Designing a minibinder for an invasion associated locus B family protein

The target was an invasion associated locus B family protein from a Rhodospirillaceae bacterium, possibly just one domain of it. The site was a surface of strands and adjoining loops, with aromatic side chains among charged ones. The binder was a helical miniprotein of 74 residues.

Target sequence: MMKVFGIIFSSLVFSLTGGAEAQTLINNFGDWSAFSDGKGKAKTCYIASVPKKETGKYKSRGNTYLLVTHRPAEKTRDVIELRAGYVYRQDSEVIVNIDGQVFKLFTDRGTAWAHDAKADRSISRMMIRGKSMIVTGFSKRGTKTEDTYSLSGFTAAYKAIGKACGVK

Starting binder: MTEEEREAARRLAREYVAVEDYDDYLAVIRALRELPDEVLAVFAEEELRLMGIDVNESNVKYARERLSQYRLIQ

In silico complex, binder last:
């Protein structure tokens, strides 16, 4: 008897051109990349970056990144998604420090989220004004990590996805 | 949707809630991304039950919206 995902997923990697229209790069803006994905009611626009510096003692760590996403048809904007490449310690919070301003995100297994839409907006606004951002998390195994993101190019990337998705 | 699909969604939700290893987490969210919307609702209900959160329309809607974020990249 197997875990559900263990049996079925000898993966049907059918064609790997990266989604024939799944994702479009708008541009790279400094350390941030802006994308649009989908059309019409399914349209999603997001920006992404990876840390310039990662600290923490562990044998392996998955991909570490931050996204800011707009989904205009769902009337959501500025959704912050953080992944540290590990499963977070249960009930821990991720600390986001932008030039001394501190925000706390809740963790949901392998992803950290802002607590609500107000927090999403506040973090995005501080990222526009800030120069760097330090993200602190704790793995389920107890390893503390500190990841430093550059905010160089964030404002330009953020404006690009606002334009692409009709968000001011 | 079949009862077998419902049971599979509930099993996947249990794996999601209990996950400790990041590669297992990635496998669960990959499988979750492939669920039809109606099956995702069953997953969301089970997640709420396992977390001790009331299973009502508002909470299920919020959970489904959060879970749908996994369809964003790739």
């Amino acid at each position: 008897m197997m875990k559900v995902f263990g049996i079925i997923f000898s993966s049907l990697v059918f064609s790997l051109t990266g989604g024939a229209e799944a994702q479009t790069l708008i541009n790279n803006f400094g350390d941030w990349s802006a994308f649009s994905d989908g059309k019409g009611k399914a349209k999603t626009c997001y920006i992404a970056s990876v840390p310039k510096k990662e600290t923490g003692k562990y044998k392996s760590r998955g991909n570490t990144y931050l996204l800011v996403t707009h989904r205009p048809a769902e009337k959501t904007r500025d959704v912050i998604e953080l992944r540290a490449g590990y499963v977070y310690r249960q009930d821990s919070e991720v600390i986001v420090n932008i030039d001394g301003q501190v925000f706390k995100l809740f963790t949901d297994r392998g992803t950290a989220w802002a607590h609500d839409a107000k927090a999403d907006r506040s973090i995005s606004r501080m990222m526009i004004r800030g120069k760097s951002m330090i993200v602190t998390g704790f793995s389920k195994r107890g390893t503390k990590t500190e990841d430093t993101y550059s905010l160089s190019g964030f404002t330009a990337a953020y404006k690009a996805i606002g334009k692409a998705c009709g968000v001011k | 949707m079949t009862e077998e699909e419902r049971e599979a969604a509930r099993r996947l939700a249990r794996e999601y809630v209990a996950v400790e290893d990041y590669d297992d987490y990635l496998a669960v969210i990959r499988a979750l991304r492939e669920l039809p919307d109606e099956v995702l609702a069953v997953f969301a209900e089970e997640e709420l039950r396992l977390m001790g959160i009331d299973v009502n329309e508002s909470n299920v809607k919020y959970a489904r919206e959060r879970l749908s974020q996994y369809r964003l990249i790739q």

At the start, the binder's first two helices met the target loop around R109, while its fourth helix and tail lay across the strands bearing target Y46, R71 and W113. Nothing was measured experimentally: all structures and binding effects here are computational predictions. Each mutant was made from the best design so far, the working design, and compared with it.

1. Given V17->T, the binder was predicted to bind the target worse. V17, in the first helix, had rested against target R109, and the mutant could not be placed reliably. Threonine has valine's shape but swaps a methyl for a hydroxyl, so this spot may prefer a nonpolar neighbour for the arginine's carbon chain.

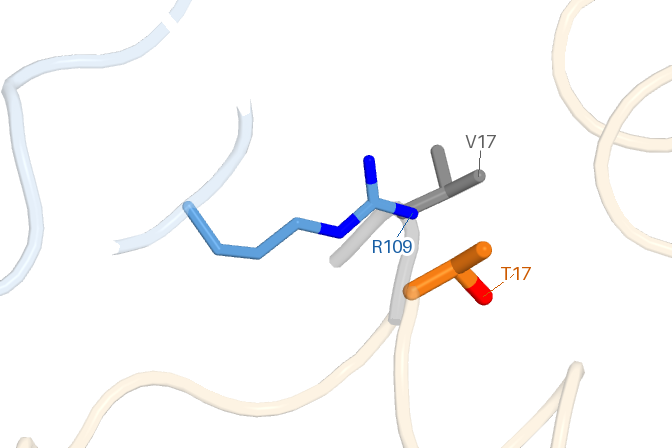
V17->T beside target R109, with the old side chain in gray, the new one in orange and target residues in blue. Each close-up shows one of several predicted models, with close polar atoms joined by dashes; the text follows the consensus of the predictions, so the two can differ.

2. After Y22->L and V28->A, both in the second helix, the binder was predicted to bind more loosely. Y22 had covered target G62, G85, Y86 and V87, whereas V28 had no lasting contact. No dependable complex emerged. A flat ring suits the backbone that glycines leave exposed, so its loss is a plausible cause, though V28->A could also have unsettled the binder.

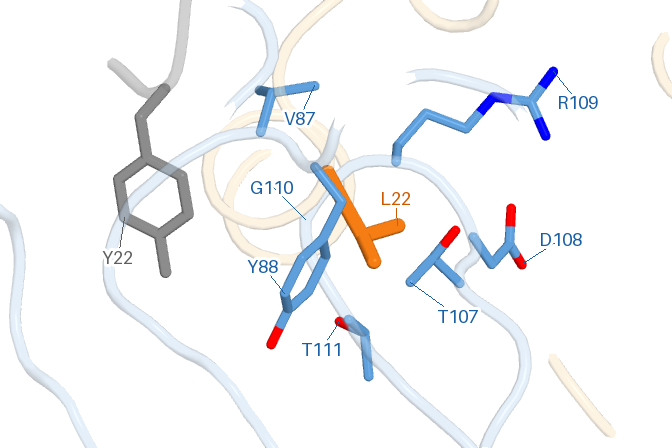
Y22->L overlaid on the working design's pose, near target V87, Y88, R109 and G110.

3. Introducing R66->K raised the predicted affinity. In the fourth helix, lysine kept the salt bridge that arginine had made with target D108, while binder Y70 moved from target R83 to W113. The smaller charged group may have let its neighbours settle, but the contacts offered no clear explanation. K66 joined the working design.

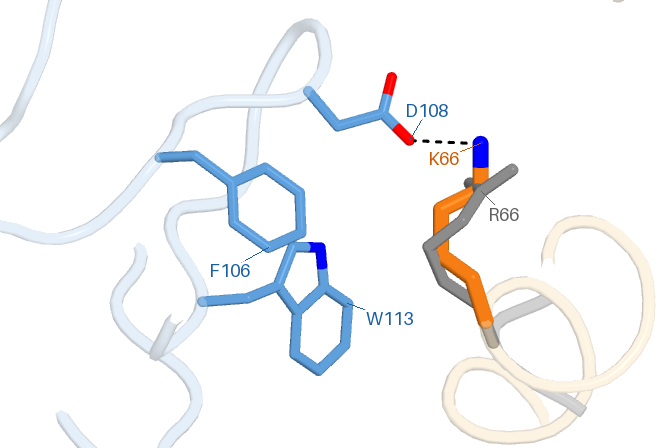
R66->K with target F106, D108 and W113.

4. For Q69->N, the predicted call was reduced binding. Q69, in the fourth helix, had hydrogen bonded to target R71 and leaned on W113. Asparagine carries the same amide one carbon closer to the backbone and perhaps fell short in this arrangement, although the modelled complex was too uncertain to tell.

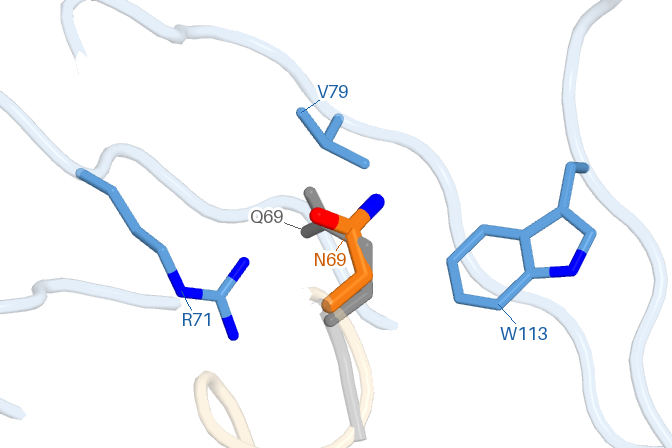
Q69->N overlaid on the working design's pose, with target R71, V79 and W113.

5. All told, the mutant with S68->Y and Q69->N was predicted to bind more strongly. S68 had only grazed target R71 and E74, but tyrosine lay against R71, a favourable pairing of ring and cation. The binder repositioned, and N69 hydrogen bonded to target R71, E81 and, through a backbone bond, R83, while still touching W113. Binder Y16 and Y25 lost hydrogen bonds to target D108 and T111, respectively. Since Q69->N alone had fared worse, Y68 apparently created a setting that suited the shorter amide. Both changes were kept.

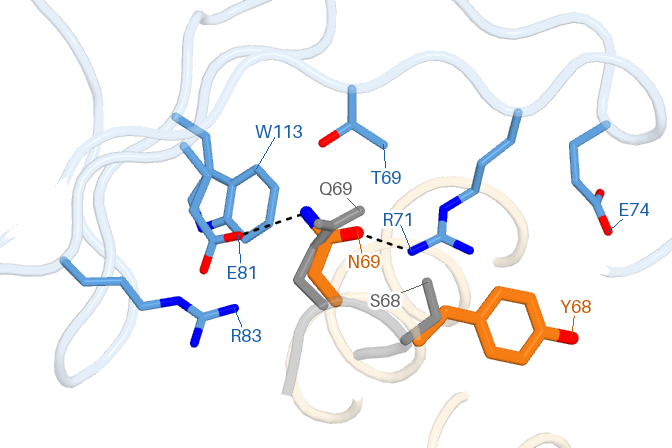
S68->Y and Q69->N, with the old binder overlaid on the new pose, near target R71, E81, R83 and W113.

6. Given Y16->F and Y22->I, the binder was expected to bind far worse. Y16, in the first helix, had lain against target R109 with a backbone hydrogen bond, and Y22 had covered the patch around target G85. Phenylalanine drops a hydroxyl and isoleucine drops a whole ring. With no trustworthy placement the effects could not be separated, though Y22 was again involved.

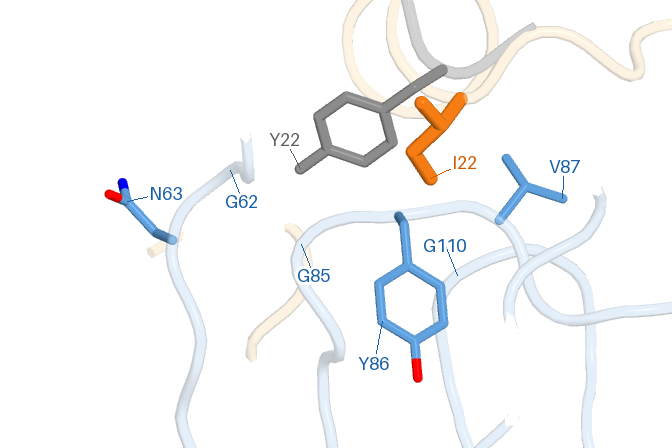
Y22->I overlaid on the working design's pose, near target G62, G85, Y86 and V87.

7. After L72->I, the binder was predicted to bind much more loosely. This tail residue kept its contacts with target T44 and Y46 and added T69. Elsewhere, binder Y16 and Y25 regained their hydrogen bonds, while binder K61 lost one to the backbone of target E74 and binder Y70 left target T111. Isoleucine branches nearer the backbone and may have constrained the tail, but these trades hardly explained so large a drop.

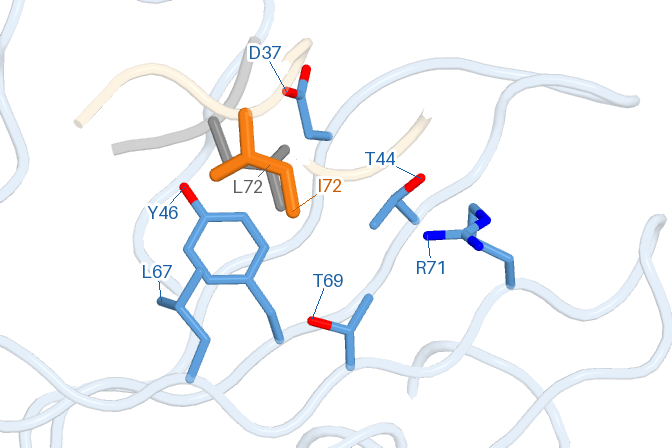
L72->I with target T44, Y46, L67 and T69.

8. Introducing E47->K together with L72->I raised the predicted affinity. E47, in the third helix, had sat close to the equally negative target D108. Lysine turned that repulsion into a salt bridge, taking over from binder K66, and binder Y16 hydrogen bonded to D108 too. In the altered pose, I72 nestled against target Y46 and L67 and made a backbone hydrogen bond with R83, although binder R33 came near that positive residue. Since L72->I alone had done badly, the charge reversal evidently made the difference, though it was never tried by itself. Both changes entered the working design.

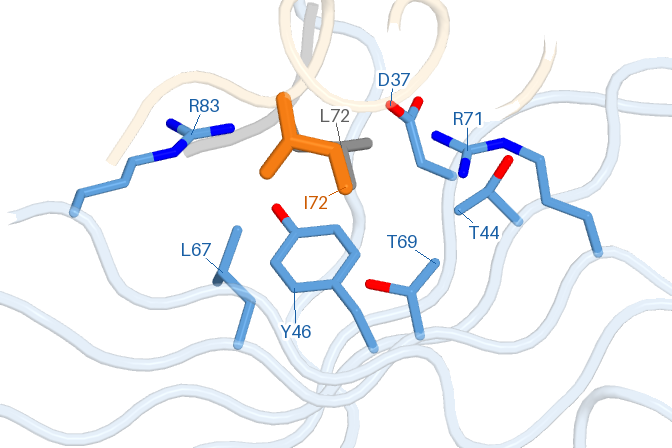
L72->I with target T44, Y46, L67 and R83.

9. For A9->V with Y22->E, the predicted call was sharply reduced binding. A9, in the first helix, had no regular target contact, while Y22 had covered target G62, G85 and Y86. The mutant found no convincing position. Glutamate would put a charge on an uncharged patch, although the bulkier V9 might also have disturbed the binder's fold.

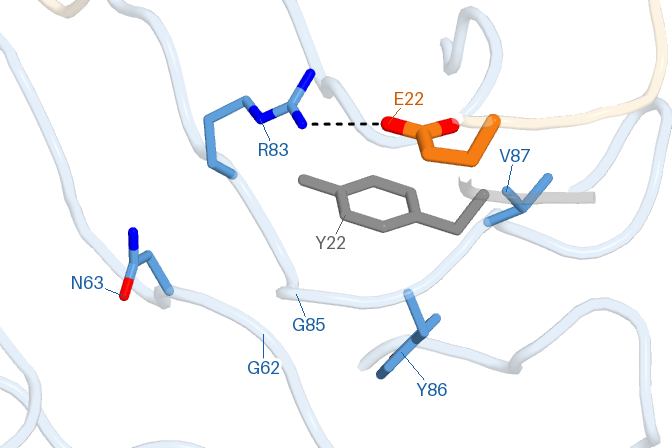
Y22->E near target G62, G85, Y86 and V87.

10. All told, the I72->R mutant was predicted to bind far more weakly. Arginine still touched target Y46, but lost L67 and the backbone bond with R83, and brought its charge close to target R71. The binder moved, and its N69 lost the hydrogen bond to target E81. A long cation seemed a poor substitute for a compact hydrophobic group here.

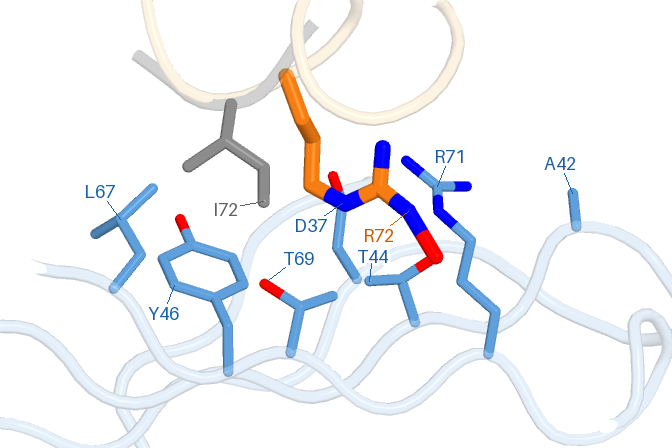
I72->R with target Y46, L67, T69 and R71.

11. Given N69->S, the binder was expected to bind worse. Serine preserved the hydrogen bonds with target E81 and R83 but lost R71 and W113, and binder Y70 lost a hydrogen bond to target T111. A small hydroxyl probably could not span as many partners as the amide.

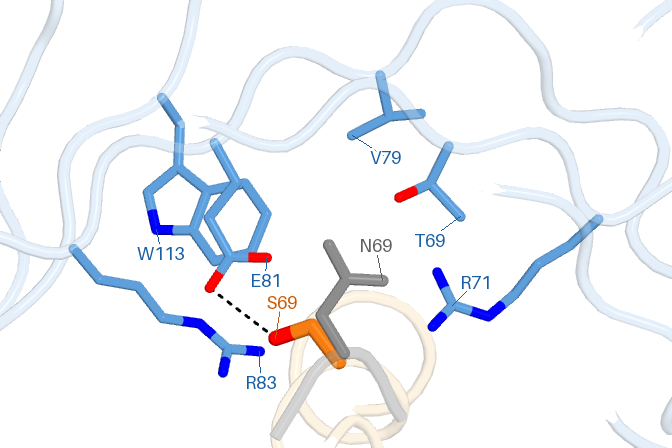
N69->S with target R71, E81, R83 and W113.

12. After V19->A and Y68->I, the binder was predicted to bind more loosely. In the loop after the first helix, alanine only brushed target R109, where valine had made firm contact. I68 still met target R71, but lacked tyrosine's backbone hydrogen bond to it and its contact with target E74. Each change thinned the cover over an arginine, so either could have mattered.

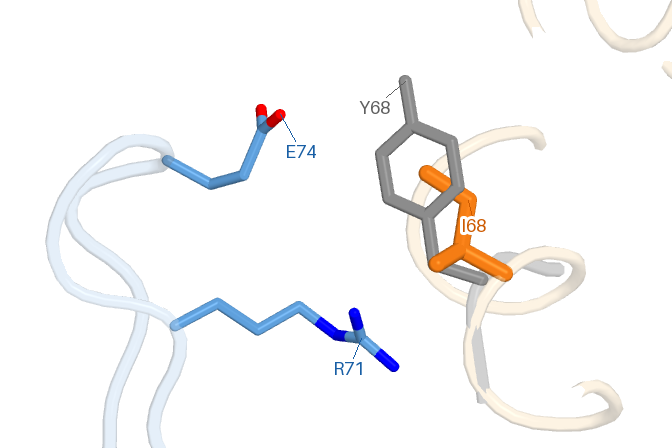
Y68->I with target R71 and E74.

13. Introducing L12->H and Y62->F greatly lowered the predicted affinity. L12, in the first helix, had touched target F5, while Y62, in the fourth, had only skimmed target F106, A114 and H115. The resulting complex was too uncertain to interpret. Polar histidine may have spoiled a hydrophobic contact, but the lost tyrosine hydroxyl could not be ruled out.

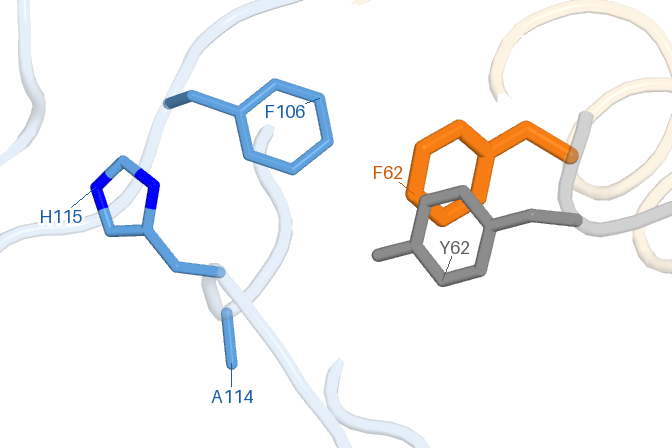
Y62->F overlaid on the working design's pose, with target F106, A114 and H115.

14. For E34->F with I72->R, the predicted call was reduced binding. Position 34, in the second helix, made no lasting contact with either side chain. The binder sat differently, and R72 now hydrogen bonded to target T69 and formed a salt bridge with E81. That may explain why the drop was milder than with I72->R alone. Still, R72 lacked isoleucine's contacts with target L67 and R83, and binder N69 lost its hydrogen bond to target R71.

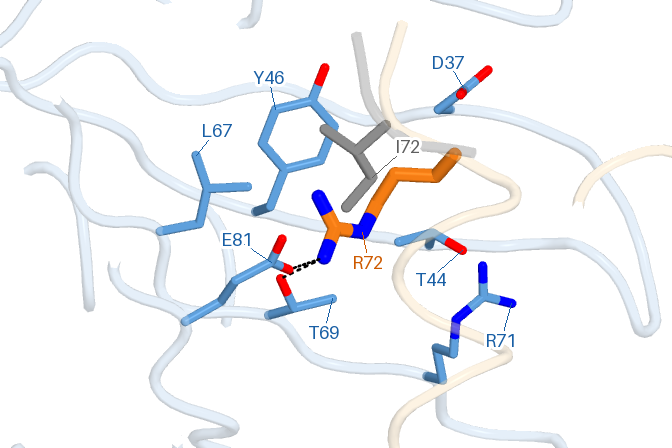
I72->R with target T44, Y46, T69 and E81.

15. All told, the mutant with P36->L and Y70->M was predicted to bind far more weakly. Y70, in the fourth helix, had rested on target T111 and hydrogen bonded to it, and methionine has neither ring nor hydroxyl. P36 had no sustained target contact but may have shaped the loop after the second helix. No reliable placement was found, leaving both changes suspect.

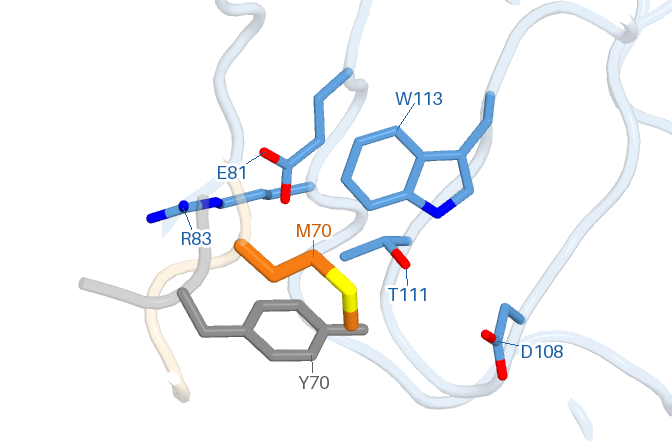
Y70->M overlaid on the working design's pose, near target R83, T111 and W113.

16. Given E20->S, the binder was expected to bind about as before. This loop position touched target K140 with either side chain, and binder V19 gained a backbone hydrogen bond to that lysine. Glutamate had formed no salt bridge, which may be why its charge was dispensable. The working design stayed unchanged.

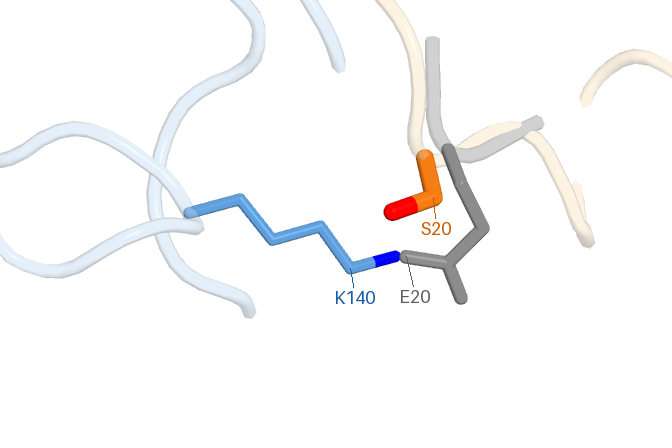
E20->S beside target K140.

The best design overall was mutant 8, carrying E47->K, R66->K, S68->Y, Q69->N and L72->I. It was predicted to bind far better than the starting binder, with a confidently modelled interface.

Final binder: MTEEEREAARRLAREYVAVEDYDDYLAVIRALRELPDEVLAVFAEEKLRLMGIDVNESNVKYAREKLYNYRIIQ

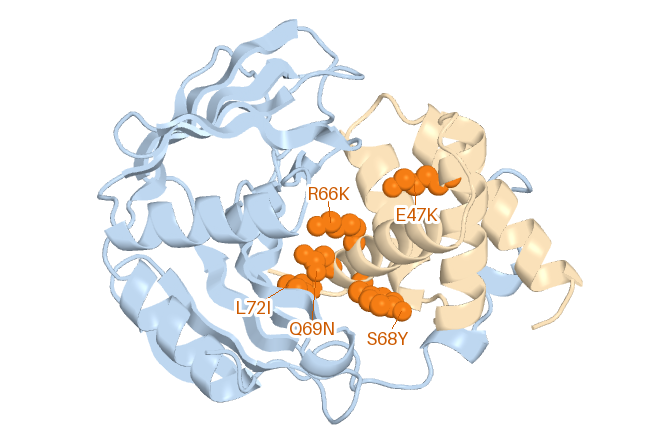
The final complex, with the target in pale blue, the binder in pale orange and side chains that differ from the start as orange spheres.

For this target, the predictions favored a positive partner for target D108, supplied by binder K47, and nonpolar or aromatic cover for target R109 from binder Y16, V17, V19 and Y25. On the strands they favored a tyrosine at binder 68 against target R71, paired with an asparagine at binder 69 linking target R71, E81 and W113. Binder 72 suited a hydrophobic side chain against target Y46, with isoleucine succeeding only alongside K47. Binder Y22 over the target's glycine patch, Y70 at target T111 and L12 at target F5 looked worth keeping, though each was only replaced in company with another change. Binder 20 tolerated serine.

The predictions argued against threonine at binder 17, serine at 69, arginine at 72 and an acid facing target D108. They also cautioned against judging a change in isolation, since both N69 and I72 fared worse alone yet belonged to the best design.